How does a small protein hold on to a surface where aromatic rings and other greasy side chains lie among charged groups? It has to cover the nonpolar parts closely without stranding a charge away from water. That is the problem posed by our target, a HIT domain-containing protein from Verrucomicrobiota. All the structures and binding effects I describe come from prediction, and none has been measured.

Here is the target: MTPVGAEPIAKRNIFVNAHFRIEPCASCPIPGYLIVSPRVPVSSLAELSPDAQSALGATLVAATRAIEAVVHPQRVYCALFAEETRSVHFHLFPRSEWLLFSYSRAHPEDTEISGPRLMDWARRTFRKPITGMHSDETFEKIRTRLTSSMIAG

And here is the starting minibinder, 69 residues long: MSEEELRRKAKEFLEEFRGTPFLKSIYILDPNGDPVVIKKEQTLEEVLEKAKSDEDFRKALISFLKFLE

A model of the two together, with the target as the first chain:
């Protein structure tokens, strides 16, 4: 028997607007790593409704700003992967100094920053919440900022 | 973590950090999810002094040093 809903869906959704939901990345729960998904599933970016298309940029920007304000990463990578055949979703990956420092310790031979390589390594390495990184507190602060900024605008 | 252990681990971290040419600062998070920063130009004594005077910074530093183990 596989438990379904081990974490409540409400705890995973940080923000929902008319067209998108924003939630922590469950498979790599480092502080500030968000997934932005259309509420109506699509298998291609081109299949977004016109209204969802109009809302996409503002949604991604608001989420990025909230990550930056709370986590202070050096970069926020924005990536769309099609690894699941029927679900478009955007990764907002916080490339923080602690993460890059950790990578350089694990791979001292790698003297250049490669976004794809770093992101892949992080996702393979940090599959569970890291003790002492305070991801849950961080996600709550991001939720608060998104609620205040997007609804007001 | 004892004061002796904290000094040793912080010294090791700072030496590694200074050897990382593409980083100038590291933001870490305290127990409230608030950012604190360690800058490459800070000395070990400055970091340890801040850990004595700022409990949230101290907790963040200890958690980070344990993560690095």
């Amino acid at each position: 028997m596989t438990p379904v809903g081990a974490e409540p869906i409400a705890k995973r959704n940080i923000f929902v607007n008319a067209h998108f939901r924003i939630e922590p990345c469950a498979s790599c729960p480092i502080p500030g790593y968000l997934i932005v998904s259309p509420r109506v599933p699509v298998s291609s970016l081109a299949e977004l409704s016109p209204d969802a298309q109009s809302a996409l940029g503002a949604t991604l920007v608001a989420a990025t700003r909230a990550i930056e304000a709370v986590v202070h990463p050096q970069r926020v990578y924005c990536a769309l992967f099609a690894e699941e055949t029927r679900s478009v979703h955007f990764h907002l990956f916080p490339r923080s100094e602690w993460l890059l420092f950790s990578y350089s310790r694990a791979h001292p031979e790698d003297t250049e920053i490669s976004g794809p390589r770093l992101m892949d390594w992080a996702r393979r390495t940090f599959r569970k919440p890291i003790t002492g990184m305070h991801s849950d507190e961080t996600f709550e602060k991001i939720r608060t900022r998104l609620t205040s900024s997007m609804i007001a605008g | 973590m004892s004061e002796e252990e904290l000094r040793r681990k912080a010294k090791e971290f700072l030496e590694e950090f200074r050897g990382t040419p593409f980083l100038k600062s590291i933001y870490i998070l305290d127990p409230n999810g608030d950012p604190v920063v360690i800058k490459k130009e800070q000395t070990l004594e400055e970091v340890l002094e801040k850990a004595k005077s700022d409990e949230d910074f101290r907790k963040a530093l200890i958690s980070f040093l344990k993560f690095l183990e």

Each round makes one edit to the working design, the best version so far, and compares the two. The edited residue always belongs to the binder, and the partners it touches belong to the target.

We begin with glutamine in place of Phe22, a loop residue that rests on the target's Leu100. The variant is expected to be a stronger binder and becomes the working design. Gln22 only grazes Gln74, Leu100, Ser104 and Ile113. Elsewhere, the binder's Phe64 gains contact with Met133, and its Asp30 loses a backbone hydrogen bond to His134. A polar group may suit this peripheral spot, though the contacts offer no clear explanation.

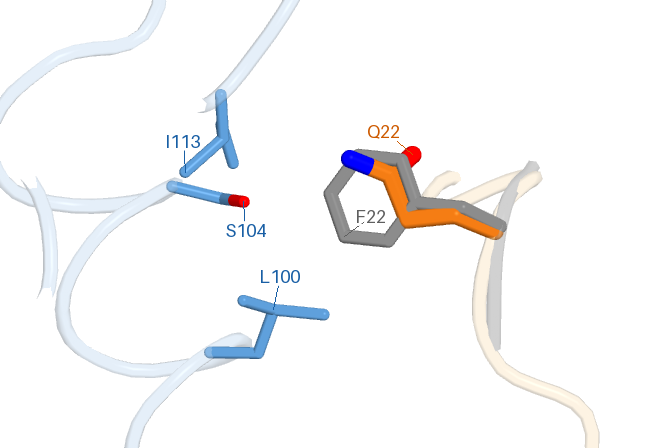
Glutamine in place of Phe22 near Leu100, Ser104 and Ile113, with the old side chain gray, the new one orange and target residues blue. The close-ups each come from a single predicted structure, whose polar contacts are dashed; a bond that most other predictions lack is treated as absent in the text.

Next comes methionine in place of Phe67, which reaches from the binder's third helix to Trp98, Ser102, Phe126, Ile130 and Met133. This is expected to hurt badly. Methionine keeps Trp98, Ile130 and Met133 but misses the other two, and the binder's Phe64 loses Met133. A flexible chain probably fills this hydrophobic pocket less well than a broad ring.

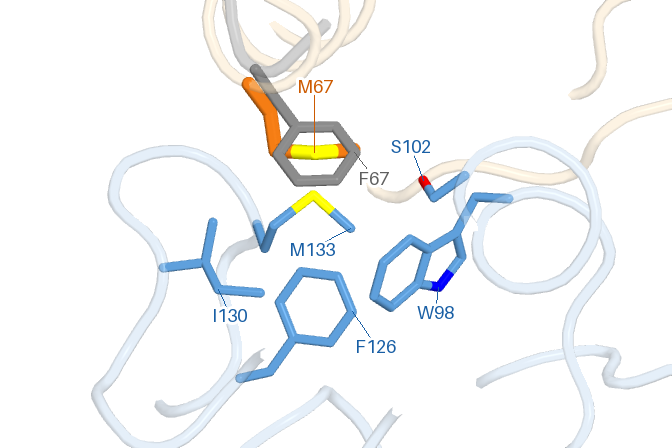
Methionine in place of Phe67, with Trp98, Ser102, Phe126, Ile130 and Met133.

Now take valine in place of Thr20, a loop residue that brushes Phe101 and Ser104. The score shows essentially no difference, so threonine stays. Valine sits more firmly against both partners, but trading a hydroxyl for a methyl apparently gains little here.

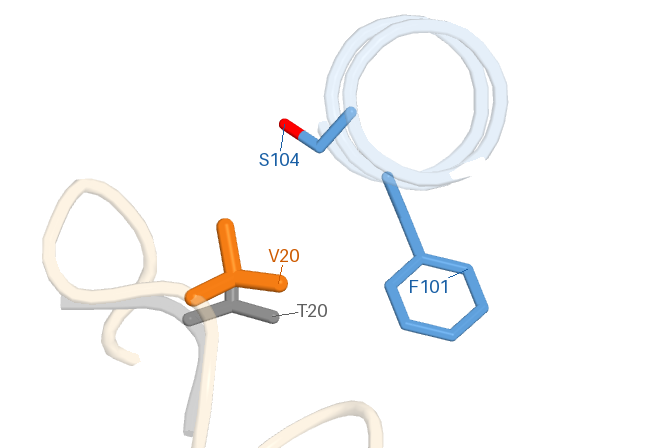
Valine in place of Thr20, beside Phe101 and Ser104.

The fourth round puts aspartate in place of Leu68. Near the end of the third helix, this leucine lies against Phe101 and Arg105, and its backbone hydrogen-bonds to that arginine. The variant is far inferior by the score. No reliable bound arrangement emerges, so we cannot read off new contacts. Presumably a nearby positive charge does not make up for removing the nonpolar cover from Phe101.

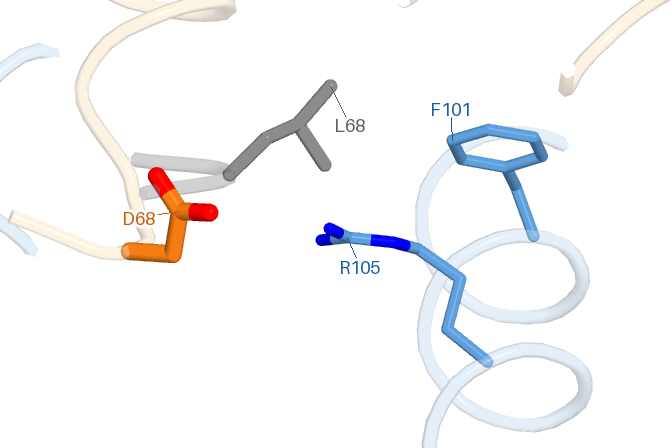
Aspartate in place of Leu68, laid onto the earlier design's pose, with Phe101 and Arg105.

On the second strand, we try leucine in place of Asp34, which forms a salt bridge with Lys141. In silico the two designs perform about equally, and aspartate remains. Leucine leans on the lysine, while the binder's Pro35 picks up Val70 and its Leu29 loses Thr138. The salt bridge seems replaceable, perhaps because packing offsets its loss.

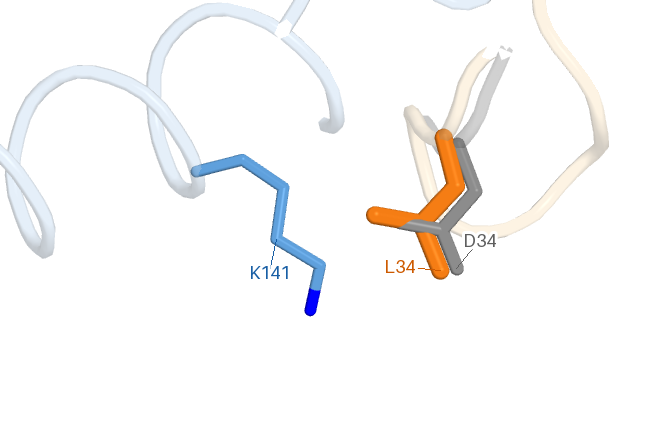
Leucine in place of Asp34, next to Lys141.

What about threonine in place of the binder's Pro31, a loop residue lying against His134? A weaker binder is expected. Threonine still touches the histidine, although the binder's Phe64 loses Met133. Proline restricts the backbone, so its contribution may be to hold the loop in shape.

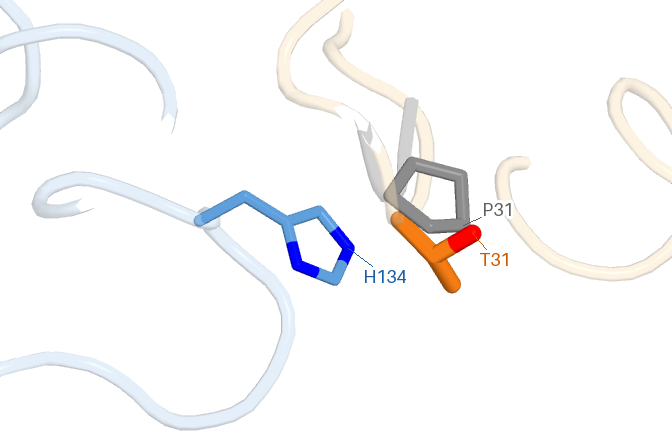
Threonine in place of the binder's Pro31, beside His134.

In the first helix, we put leucine in place of Glu16, which lies along Phe101 and Arg105 and makes a salt bridge with the arginine. The variant underperforms in silico by a wide margin. Leucine retains only Phe101, and the binder's Phe64 again loses Met133. Glutamate likely does two jobs, with its methylenes against the ring and its carboxylate paired with the arginine, and leucine can do only the first.

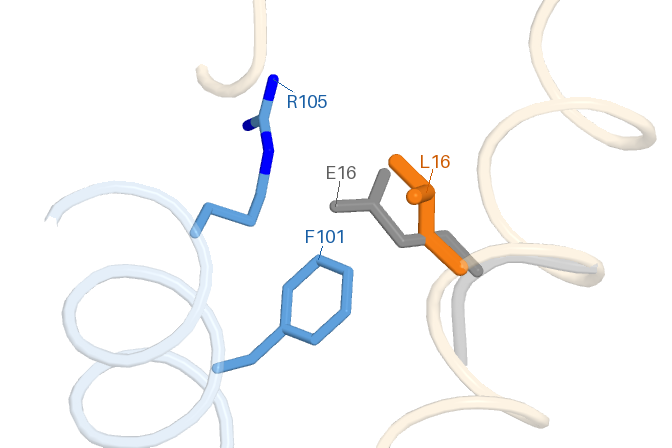
Leucine in place of Glu16, with Phe101 and Arg105.

Round eight brings leucine in place of Phe64, a third-helix residue touching Trp98 and Met133. Expect a much weaker binder. Leucine makes no lasting contact with the target. The binder's Asp30 regains its backbone hydrogen bond to His134, while its Leu29 loses Thr138. The smaller side chain seems unable to reach the tryptophan.

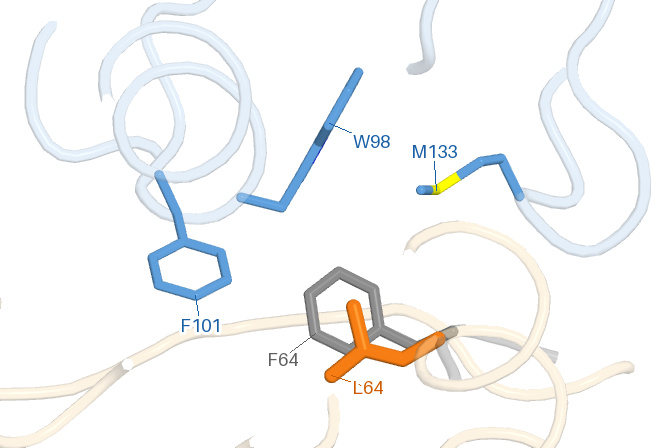
Leucine in place of Phe64, with Trp98, Phe101 and Met133.

Then we have valine in place of Ile26, on the first strand, where isoleucine meets Glu97, Trp98 and Phe101. The edit is expected to hurt severely. Valine keeps the first two partners but loses Phe101, and the binder's Phe64 loses Met133. One missing carbon probably leaves a gap in a tightly packed region.

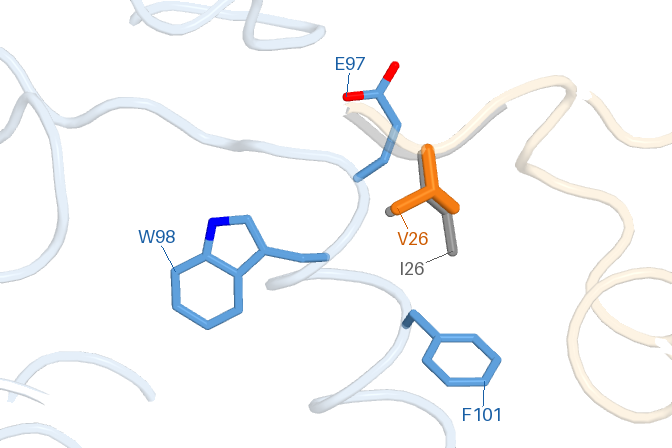
Valine in place of Ile26, with Glu97, Trp98 and Phe101.

We return to the third helix with lysine in place of Leu68, the neighbor of Phe101 and Arg105. By the score, this is greatly inferior. As with aspartate, the complex cannot be modelled with confidence. Both signs of charge fare poorly, which suggests that leucine's nonpolar bulk is what matters.

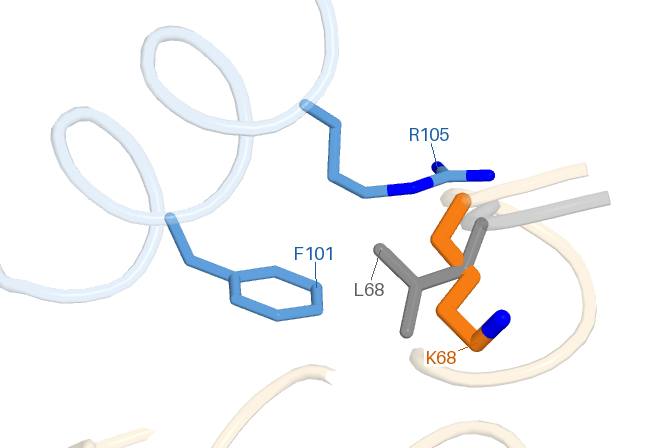
Lysine in place of Leu68, with Phe101 and Arg105.

Consider tyrosine in place of Phe13, which rests on Phe101 from the first helix. The variant is expected to be a far weaker binder. Its placement on the target is uncertain, so I can only suggest that the added hydroxyl is hard to accommodate.

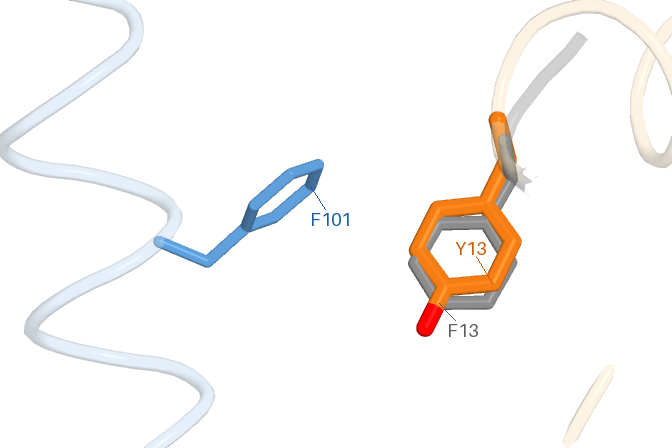
Tyrosine in place of Phe13, near Phe101.

Round twelve puts aspartate in place of Ser63, a third-helix residue against Gly132. It outperforms the working design in silico, and we carry it forward along with Gln22. Aspartate keeps the glycine contact and adds a hydrogen bond to His134. The longer side chain, a good acceptor, plausibly reaches a partner that serine could not.

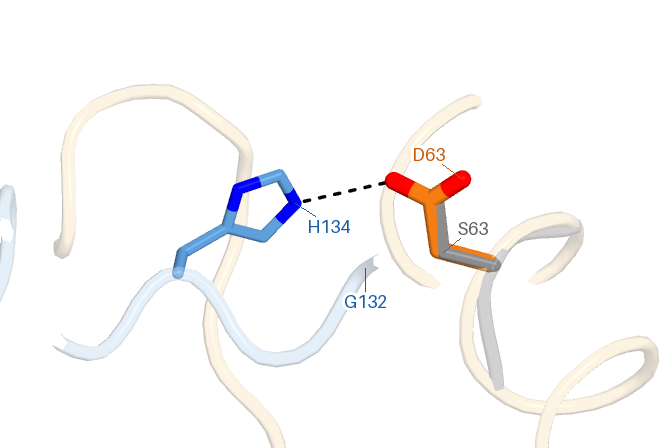
Aspartate in place of Ser63, with Gly132 and His134.

On this new background, we try leucine in place of Phe67, whose ring now contacts Trp98, Phe126, Ile130 and Met133. It underperforms heavily in silico. Leucine holds only Trp98 and Met133, although the binder's Gln22 gains Ile113 and its Phe64 gains Phe101. Both methionine and leucine miss Phe126, so the pocket appears to need the ring's size and shape.

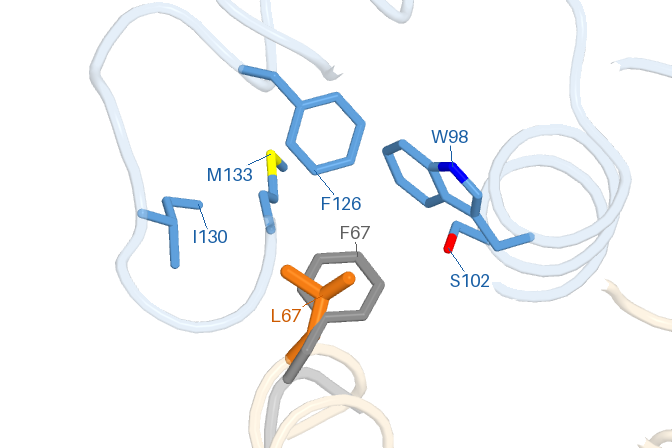
Leucine in place of Phe67, with Trp98, Ser102, Phe126, Ile130 and Met133.

Next is lysine in place of Asp30, a first-strand residue that by now only skims His134. This edit is expected to hurt. Lysine's contact is equally faint, and the binder's Leu29 loses Thr138. The charge reversal may disturb the strand, but the contacts leave the cause unsettled.

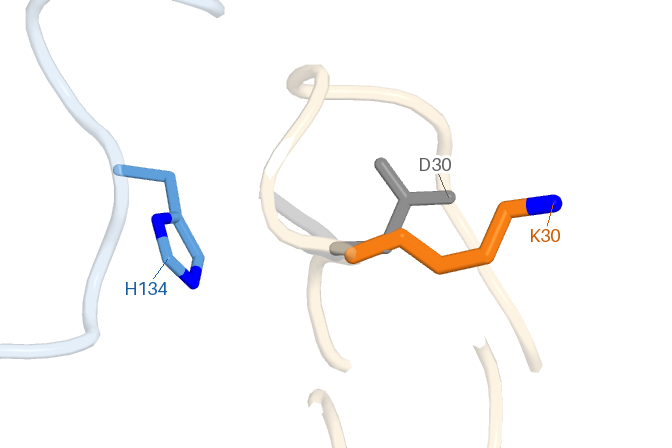
Lysine in place of Asp30, near His134.

Tyrosine in place of Phe13 comes up again, with Asp63 now present and the original ring still on Phe101. The variant is far inferior by the score. This time there is a usable model, and tyrosine does touch Phe101. Lost contact therefore doesn't explain the result; the hydroxyl may crowd its neighbors or lack a hydrogen-bond partner.

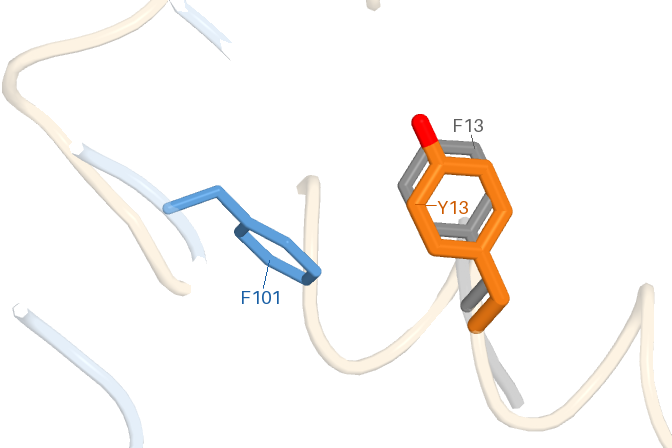
Tyrosine in place of Phe13, with Phe101.

Round sixteen places phenylalanine in place of Leu29, which extends from the first strand to the target's Pro31 and Thr138. The result is superior by the score and becomes the working design. Phenylalanine keeps both partners and adds Val71, probably filling nonpolar space that leucine left open.

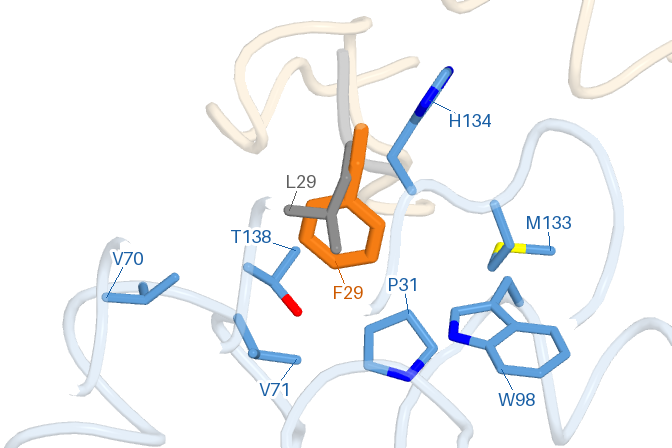
Phenylalanine in place of Leu29, with the target's Pro31, Val71, Thr138 and nearby residues.

We revisit valine in place of Thr20, now that threonine sits against Phe101. The edit is expected neither to help nor to hurt, and is set aside. Valine adds Ser104, but the position seems indifferent between these similarly shaped side chains.

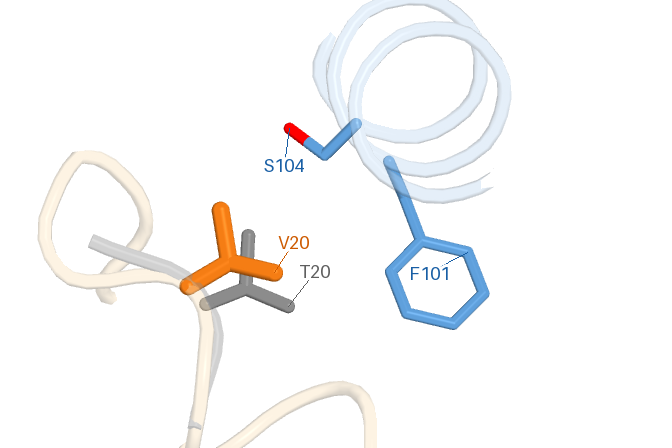
Valine in place of Thr20, with Phe101 and Ser104.

Now for lysine in place of Ser25, a first-strand residue that at this stage is only just in contact with Glu97. Predicted binding is about the same, so serine stays. Lysine does form a salt bridge with the glutamate. The cost of shedding water and fixing a flexible chain may cancel the attraction.

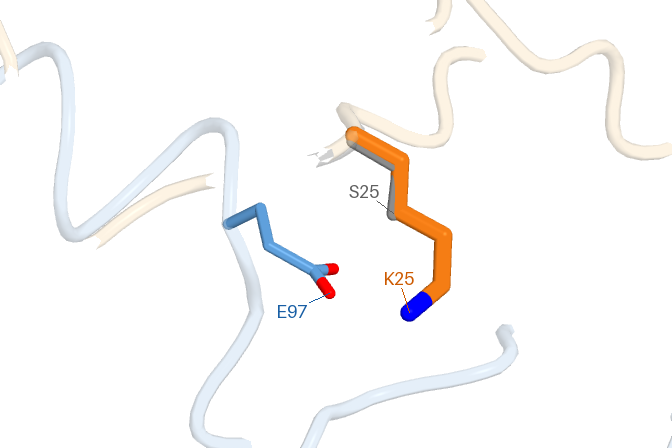
Lysine in place of Ser25, beside Glu97.

Then comes lysine in place of Glu15, a first-helix residue with no persistent target contact. The score is effectively level, and we keep glutamate. Lysine finds no partner either, which likely explains why reversing the charge matters so little.

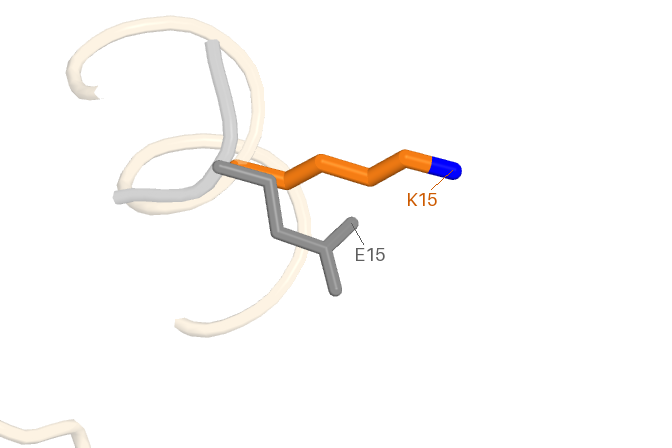
Lysine in place of Glu15, with no target residue close enough to be drawn.

The best design overall therefore carries Gln22, Phe29 and Asp63. It is expected to be a much stronger binder than the starting design, and its interface is predicted with confidence.

Its sequence is: MSEEELRRKAKEFLEEFRGTPQLKSIYIFDPNGDPVVIKKEQTLEEVLEKAKSDEDFRKALIDFLKFLE

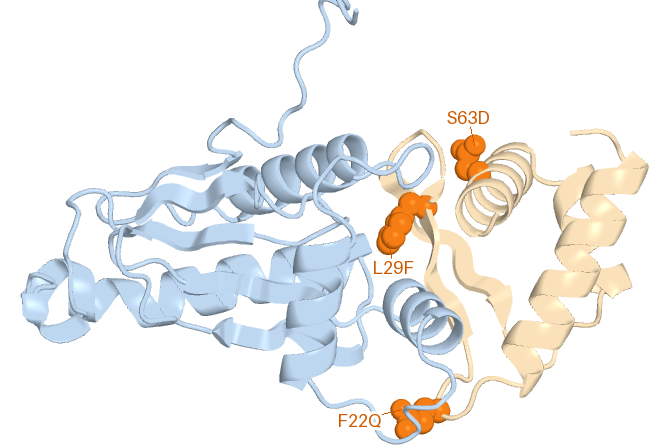
The whole final complex, with the target pale blue, the binder pale orange and the side chains that differ from the start as orange spheres.

So what does this target want? The predictions favor close nonpolar packing around its Trp98 and Phe101. On the binder, that means Phe13 and Leu68 against Phe101, Ile26 spanning both rings, Phe64 on Trp98, and Phe67 reaching across to Phe126 and Ile130. Leu23 also covers Phe101, and Tyr27 and Pro35 meet His72, though these three are untested. Further along, the predictions favor a large ring at binder position 29, reaching Val71, and proline at 31.

Among polar residues, they favor Glu16 paired with the target's Arg105, Asp63 hydrogen-bonded to its His134, and glutamine over phenylalanine at position 22. Binder positions 15, 20, 25 and 34 tolerate the edits tried, so an extra contact or salt bridge is no guarantee of a predicted gain. The things to avoid, by these predictions, are smaller side chains at 26, 64 and 67, a hydroxyl on the ring at 13, either charge at 68, lysine at 30, and loss of the carboxylate at 16.